A minibinder against the DAGKc domain of Arabidopsis sphingosine kinase 2

The starting design was a 77-residue minibinder with this sequence: MEKLKLSGTPDDRMIGARLAHVMYRNKHKKPILTFKEFVKDLKSNPDMSIEPKKRDEETGEPAKIFLWLSSSKLRLN

Its target was the DAGKc domain of sphingosine kinase 2 from Arabidopsis thaliana: GRPKRLLVFVNPFGGKKSAREIFVKEVKPLFEDADVQLEIQETKYQLHAKEFVKSMDVSKYDGIVCVSGDGILVEVVNGLLERADWRNALKLPIGMVPAGTGNGMIKSLLDTVGLRCCANSATISIIRGHKRSVDVATIAQGN

Modelled complex:
């Protein structure tokens, strides 16, 4: 079903001066037009997003949205994995919205699935609520 | 890729490989390493592979995340 309440992380300091502007001008209005409630966390320091998701009440949200920056995504994934209830916490869908990142993971993933990178298309994809499940992957070396 | 020890469809495994790329860049402080360069490094090192970061000890199943990516048409070219 369609998400009703989303946790949104926006990094205003991550070298992308336009990320907050893109969020306010393009992303937030689309969610509002779809009657999606947003809890917005502007990240203030490294590991802010990780610390937030480690301690949050997961039942408050239908998913998490990372606006700009692969660092936020890495923090969210690692934070959820470190929870005692990680099996349940990982059921929260994660959305990625590009905001002018040139070489970010968000752009790389969108390129992989054939989405040409704009904030509008990514936001609409989240609103429609279609999900896919993937392994949390890492590099293994030597044994 | 032959070194992808991940579950799911080929598309799911490729998304997992992109995630592994970003995790690797972050862990090793290599923000400019492209995915193509990452894949080349992976293929040239026989001891490296991509696999699940964590497994459920009770079921043996890989830990999975759910991504809002599947609603778009895949562009295969």
């Amino acid at each position: 079903g369609r998400p009703k309440r989303l946790l949104v992380f926006v990094n205003p300091f991550g070298g992308k001066k336009s990320a907050r502007e893109i969020f306010v001008k393009e992303v937030k209005p689309l969610f509002e037009d779809a009657d999606v409630q947003l809890e917005i966390q502007e990240t203030k320091y490294q590991l802010h997003a990780k610390e937030f998701v480690k301690s949050m009440d997961v039942s408050k949200y239908d998913g998490i949205v990372c606006v700009s920056g692969d660092g936020i995504l890495v923090e969210v994934v690692n934070g959820l994995l470190e929870r005692a209830d990680w099996r349940n916490a990982l059921k929260l869908p994660i959305g990625m919205v590009p905001a002018g990142t040139g070489n970010g993971m968000i752009k790389s993933l969108l390129d992989t699935v054939g989405l040409r990178c704009c904030a509008n298309s990514a936001t609409i994809s989240i609103i429609r609520g279609h999900k896919r499940s993937v392994d949390v992957a890492t590099i293994a070396q030597g044994n | 890729m032959e070194k992808l020890k991940l579950s799911g469809t080929p598309d799911d495994r490729m998304i997992g490989a992109r995630l592994a790329h970003v995790m690797y860049r972050n862990k090793h402080k290599k923000p400019i390493l492209t995915f193509k360069e990452f894949v080349k490094d992976l293929k040239s090192n026989p001891d490296m592979s991509i696999e699940p970061k964590k497994r459920d000890e009770e079921t043996g199943e890989p830990a999975k995340i759910f991504l809002w990516l599947s609603s778009s048409k895949l562009r295969l070219n």

All structures and effects on binding here are computed predictions, presumably reasonable but not measured.

The binder's first helix lay across target V74, M105, L109 and V134, with salt bridges from binder D12 to target R132 and from binder R25 to target D70. Its two strands paired with the target's backbone between R132 and A140. The loop joining them reached target W86 and R87, while binder W68 sat among target P3, P93, I126 and their neighbours. Each trial made one or two swaps in the binder, starting from the best design so far, called the parent.

1. Swapping S to P at position 70 was predicted to leave binding as it was. The serine had no steady contact, whereas proline rested against target V113 and L115 and hydrogen-bonded through its backbone to target R132. Binder M23 and N26 meanwhile lost touch with target V74, perhaps offsetting the gain. The parent was kept.

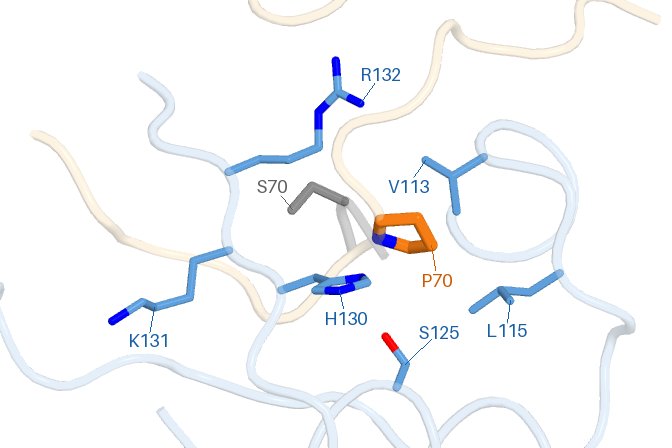
S to P at position 70, with the old side chain gray, the new one orange, and target residues including V113, L115 and R132 blue. The close-ups each come from a single predicted structure, whose polar contacts are dashed; the description keeps to bonds found in a majority of the models.

2. The variant with G to F at position 16 and E to L at position 51 was expected to bind on par with the parent. Phenylalanine covered target V134, D135 and A137, where glycine had made little contact, but binder L6 and S7 lost contacts on that patch, suggesting an even trade. Leucine, like glutamate, held a backbone hydrogen bond with target T138 and touched A140. Neither swap was kept.

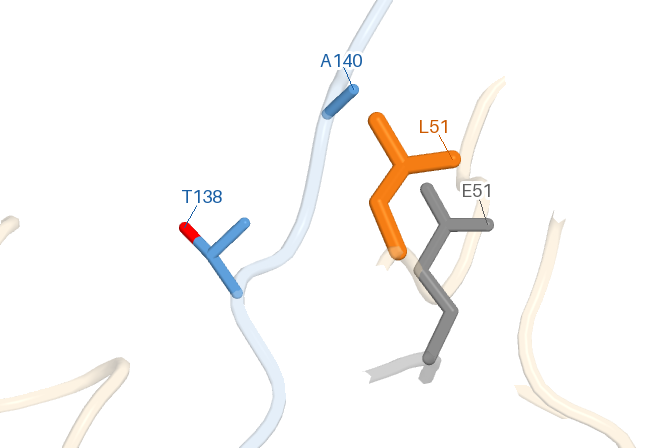
E to L at position 51, beside target T138 and A140.

3. With N to Y at position 26 and R to Y at position 55, predicted binding improved. On the first helix, asparagine had touched only target V74; tyrosine also reached D70, G71 and M105 and hydrogen-bonded to the G71 backbone. Binder position 55 only grazed target W86 before and after. The ring's longer reach at position 26 is a plausible explanation, though neither swap was tested alone. Both were carried forward.

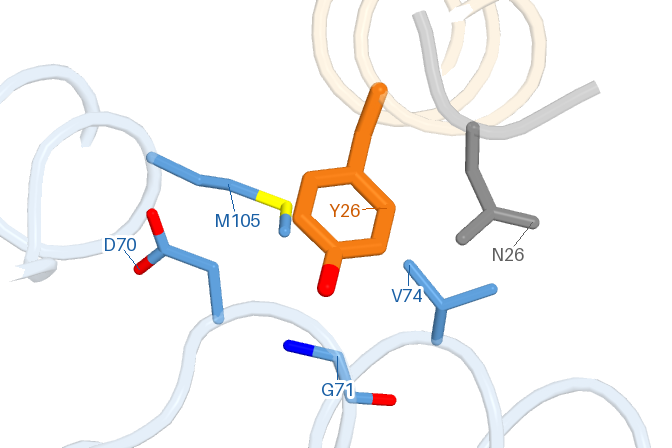
N to Y at position 26, with target D70, G71, V74 and M105.

4. D to E at position 12 had a neutral influence on modelled binding. The longer glutamate gave up aspartate's salt bridge with target R132, but neighbouring binder D11 formed one instead, which may have compensated. The parent stayed.

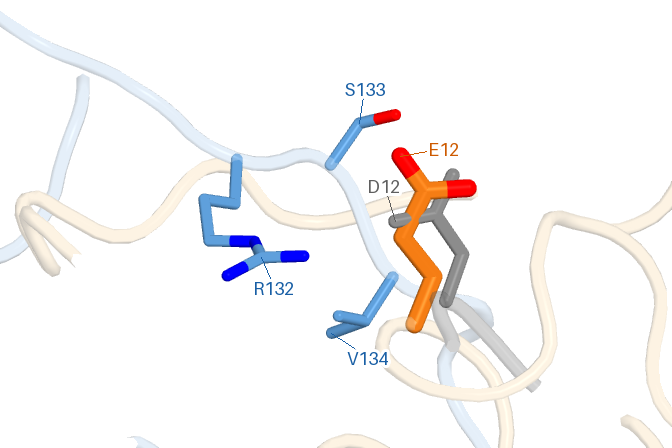
D to E at position 12, near target R132, S133 and V134.

5. With K to I at position 54 and W to Y at position 68, predicted affinity fell. Isoleucine leaned on target W86 as lysine had. Tyrosine kept most of tryptophan's contacts and added a hydrogen bond to the backbone of target D62, but no longer reached target P3, L6 or G63. Either the smaller ring or the lost positive charge could have been responsible, and both swaps were dropped.

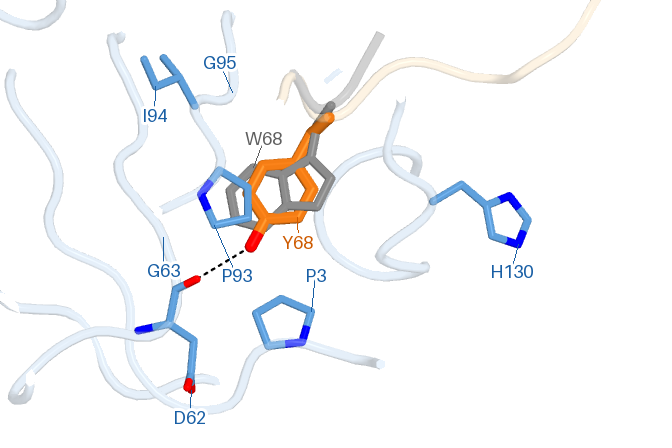
W to Y at position 68, among target P3, D62, G63 and P93.

6. Introducing R to Y at position 18 gave tighter computed binding. Arginine had hydrogen-bonded to target S108, whereas tyrosine lay against target M105, and binder F35 gained contacts with target S108 and L109. An aromatic ring probably suited this largely nonpolar helix face better than a charged group did. This variant became the parent.

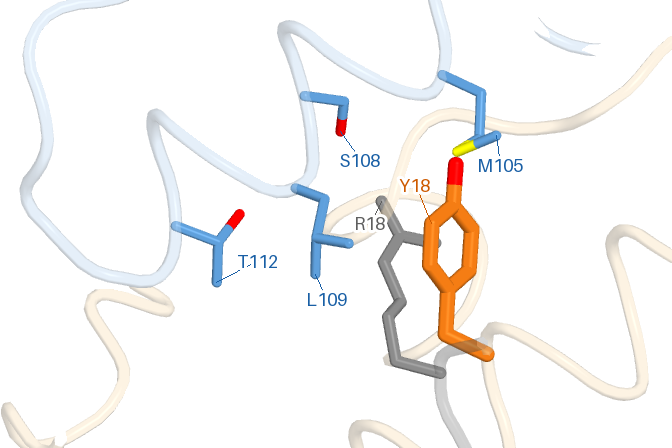
R to Y at position 18, beside target M105, S108, L109 and T112.

7. Swapping K to M at position 54 and W to Y at position 68 left predicted binding about the same. Methionine retained the contact with target W86 and added L81. This time tyrosine reached all of tryptophan's partners, as well as the backbone of target D62, so both sites seemed adequately filled. The parent was retained.

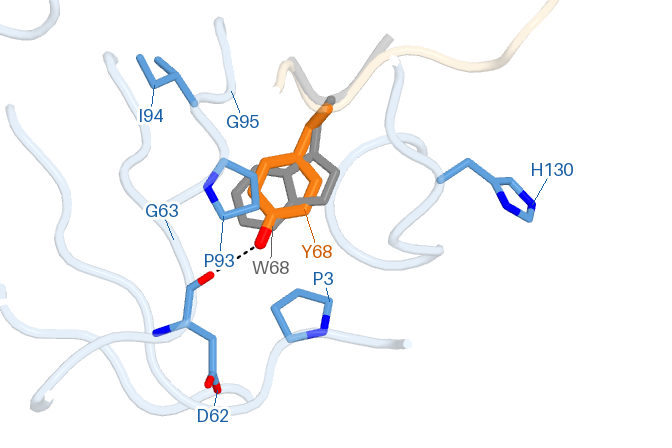
W to Y at position 68, with target P3, D62, P93 and I94.

8. The variant with S to F at position 72 was expected to bind slightly more strongly than the parent. Serine had offered only a backbone hydrogen bond to target R132. Phenylalanine preserved it and settled onto target L110, V113 and L115, and covering this hydrophobic patch probably supplied the small gain. Binder Y18 also picked up target S108 and L109. The swap was carried forward.

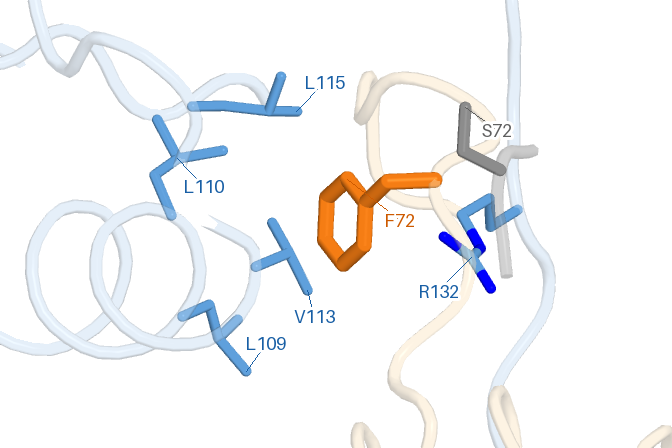
S to F at position 72, near target L110, V113, L115 and R132.

9. For W to F at position 68, modelled binding persisted essentially unchanged. Phenylalanine lost target P3, L6 and G63 but held the rest of the pocket, including target P93 and I126 and the backbone pairing with I94. Tryptophan's extra reach was apparently dispensable. The parent stayed.

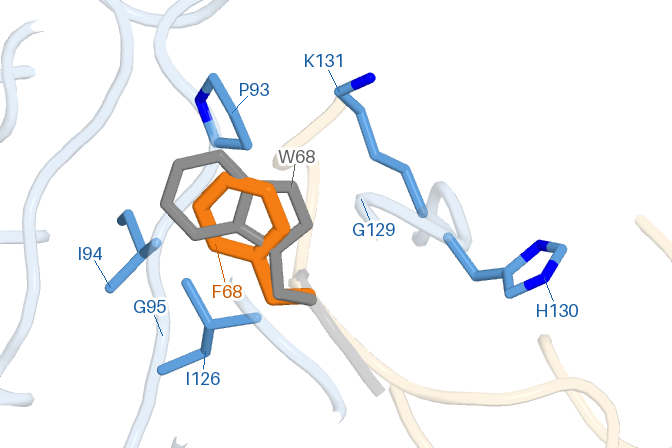
W to F at position 68, among target P93, I94, G95 and I126.

10. Y to L at position 18, together with F to Y at position 72, disfavored predicted binding. Leucine still touched target S108 and L109 but lost M105 and the hydrogen bond to S108. Binder Y72 left the patch formed by target L110, V113 and L115, perhaps because a hydroxyl is costly to bury there. Either loss could have mattered, and neither swap was kept.

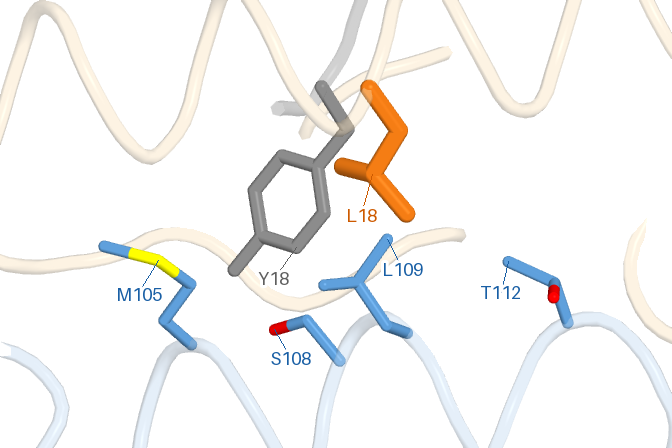
Y to L at position 18, beside target M105, S108 and L109.

11. With D to N at position 47 and Y to S at position 55, computed affinity stayed about where it was. Asparagine lost aspartate's backbone hydrogen bond with target G142, while serine, like tyrosine, merely brushed target W86. Neither loop side chain appeared essential, although new contacts from binder K53 and K54 to target L81 may have hidden a cost. The parent was unchanged.

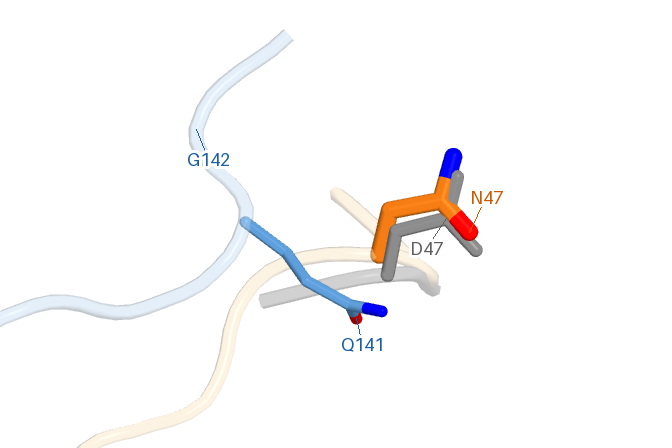
D to N at position 47, near target Q141 and G142.

12. Introducing W to Y at position 68 alone gave steady predicted binding. Like phenylalanine, tyrosine let go of target P3, L6 and G63 while holding the remaining pocket. This shifted suspicion for trial 5 toward binder I54, though the parents differed. Tryptophan stayed in place.

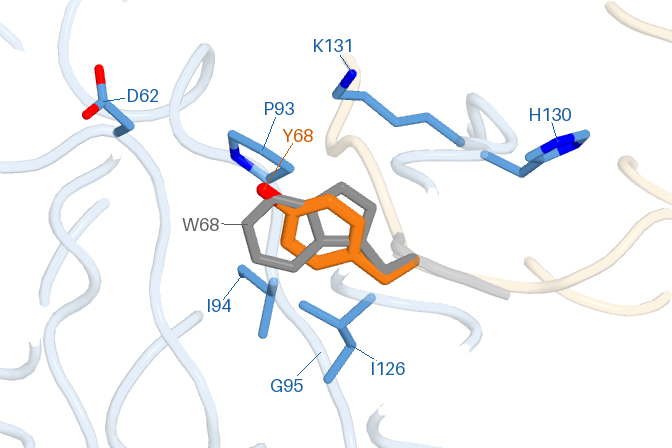
W to Y at position 68, with target D62, P93, I94 and I126.

13. Swapping D to Q at position 56 was predicted to weaken binding greatly. Aspartate had rested against target R87 and formed a salt bridge with it; neutral glutamine managed only a hydrogen bond from its backbone. Nearby, binder K54 lost target W86. The charge pair probably anchored this loop, and the swap was rejected.

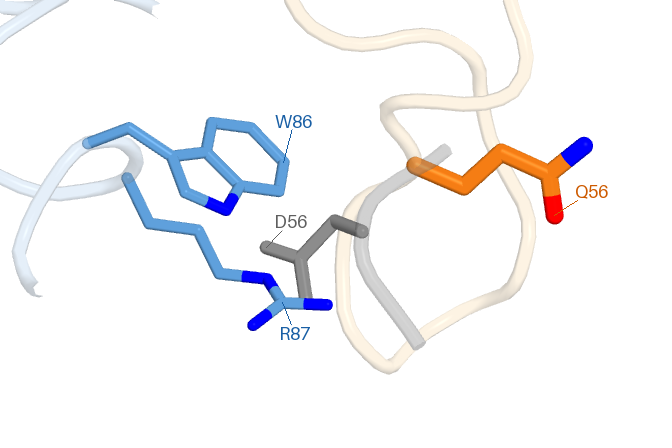
D to Q at position 56, beside target W86 and R87.

14. The variant with Y to R at position 26 was expected to bind about as well as the parent. Arginine touched target G71 and V74 as tyrosine had, and reached target D70 without forming a salt bridge. Its long side chain could apparently stand in for the ring. The parent was kept.

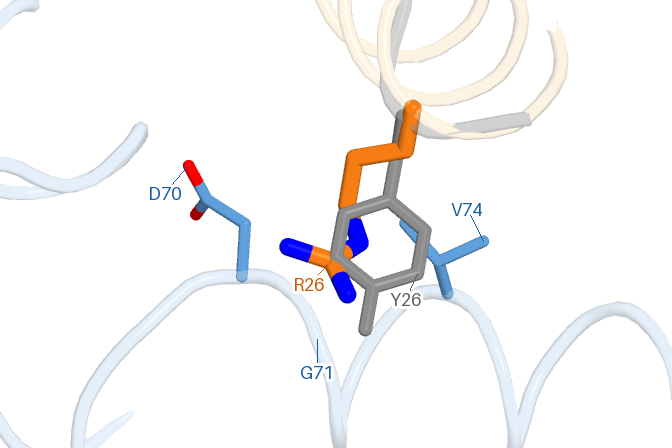
Y to R at position 26, with target D70, G71 and V74.

15. For D to Q at position 11, predicted binding held level. Both side chains only skimmed target R132, which binder D12 already engaged, so the charge at position 11 was probably spare. The swap was not adopted.

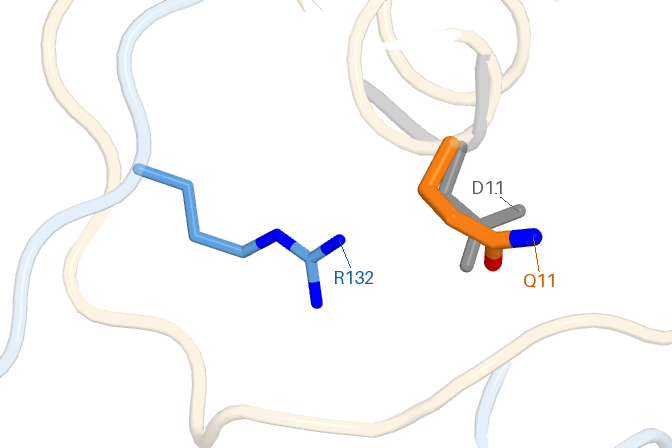
D to Q at position 11, near target R132.

16. N to I at position 45, combined with K to E at position 54, disfavored modelled binding. Isoleucine lost a faint contact with target Q141, and glutamate lay against target W86 as lysine had. These local contacts did not explain the decline. The charge reversal may have contributed, as may binder Y18 losing target S108 and L109. Both swaps were dropped.

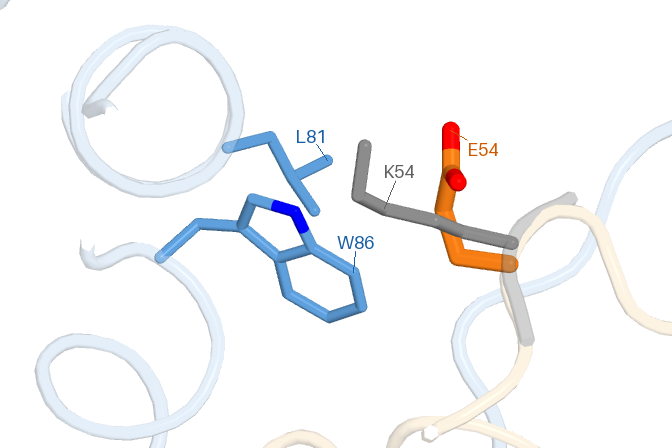
K to E at position 54, beside target L81 and W86.

17. With I to Q at position 15, predicted affinity fell. Isoleucine had nestled among target L109, R132 and V134. Glutamine hydrogen-bonded to R132 but left both nonpolar partners, and binder Y18 lost target M105 and S108. The new polar bond apparently could not repay the lost hydrophobic packing, so the parent stood.

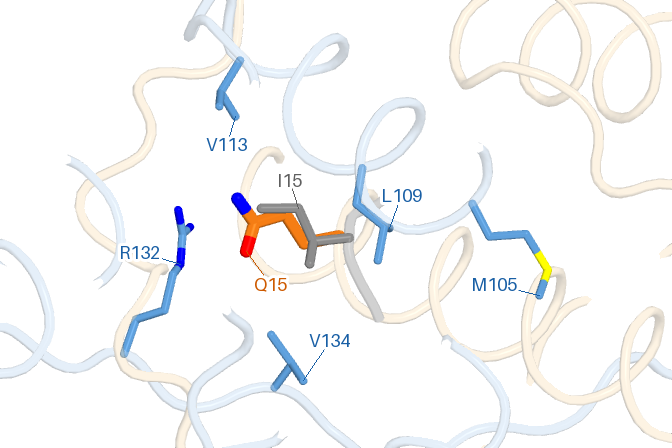
I to Q at position 15, among target L109, R132 and V134.

The best design overall came from trial 8 and was predicted to bind far better than the start. It carried R to Y at position 18, N to Y at position 26, R to Y at position 55 and S to F at position 72.

Its sequence was: MEKLKLSGTPDDRMIGAYLAHVMYRYKHKKPILTFKEFVKDLKSNPDMSIEPKKYDEETGEPAKIFLWLSSFKLRLN

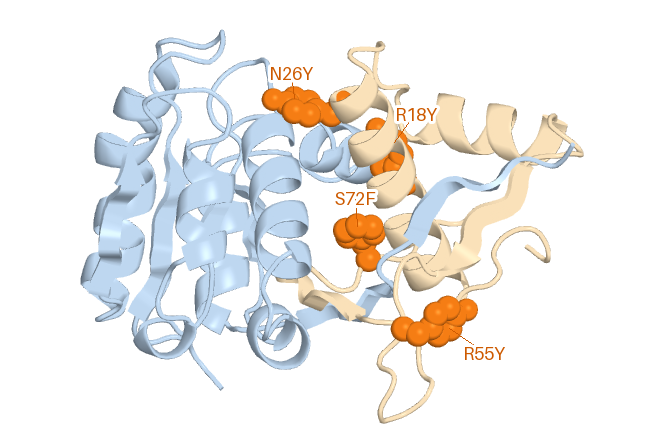
The final complex, with the target pale blue, the binder pale orange and the side chains that differ from the start as orange spheres.

For this target, the predictions favor an aspartate at binder position 56 to pair with target R87, and a hydrophobic residue such as isoleucine at position 15 against target L109 and V134. They also favor tyrosine at position 18 beside target M105 and, more modestly, phenylalanine at position 72 on target L110, V113 and L115. Position 26 appears to suit a long side chain, tyrosine or arginine, that reaches target G71 and V74. Position 68 accepted tryptophan, phenylalanine or tyrosine, each preserving the backbone pairing with target I94. These side chains surround the strand pairing along target R132 to A140, which both the starting and final designs shared.

The predictions argue most clearly against glutamine at binder positions 56 and 15, where it removed a salt bridge and nonpolar packing respectively. Leucine at 18, tyrosine at 72, isoleucine at 45, and isoleucine or glutamate at 54 also deserve caution, although each was tried only alongside another swap. Added contacts at positions 16 and 70 came with losses elsewhere and no predicted gain, so a new contact is best judged together with what the rest of the interface gives up.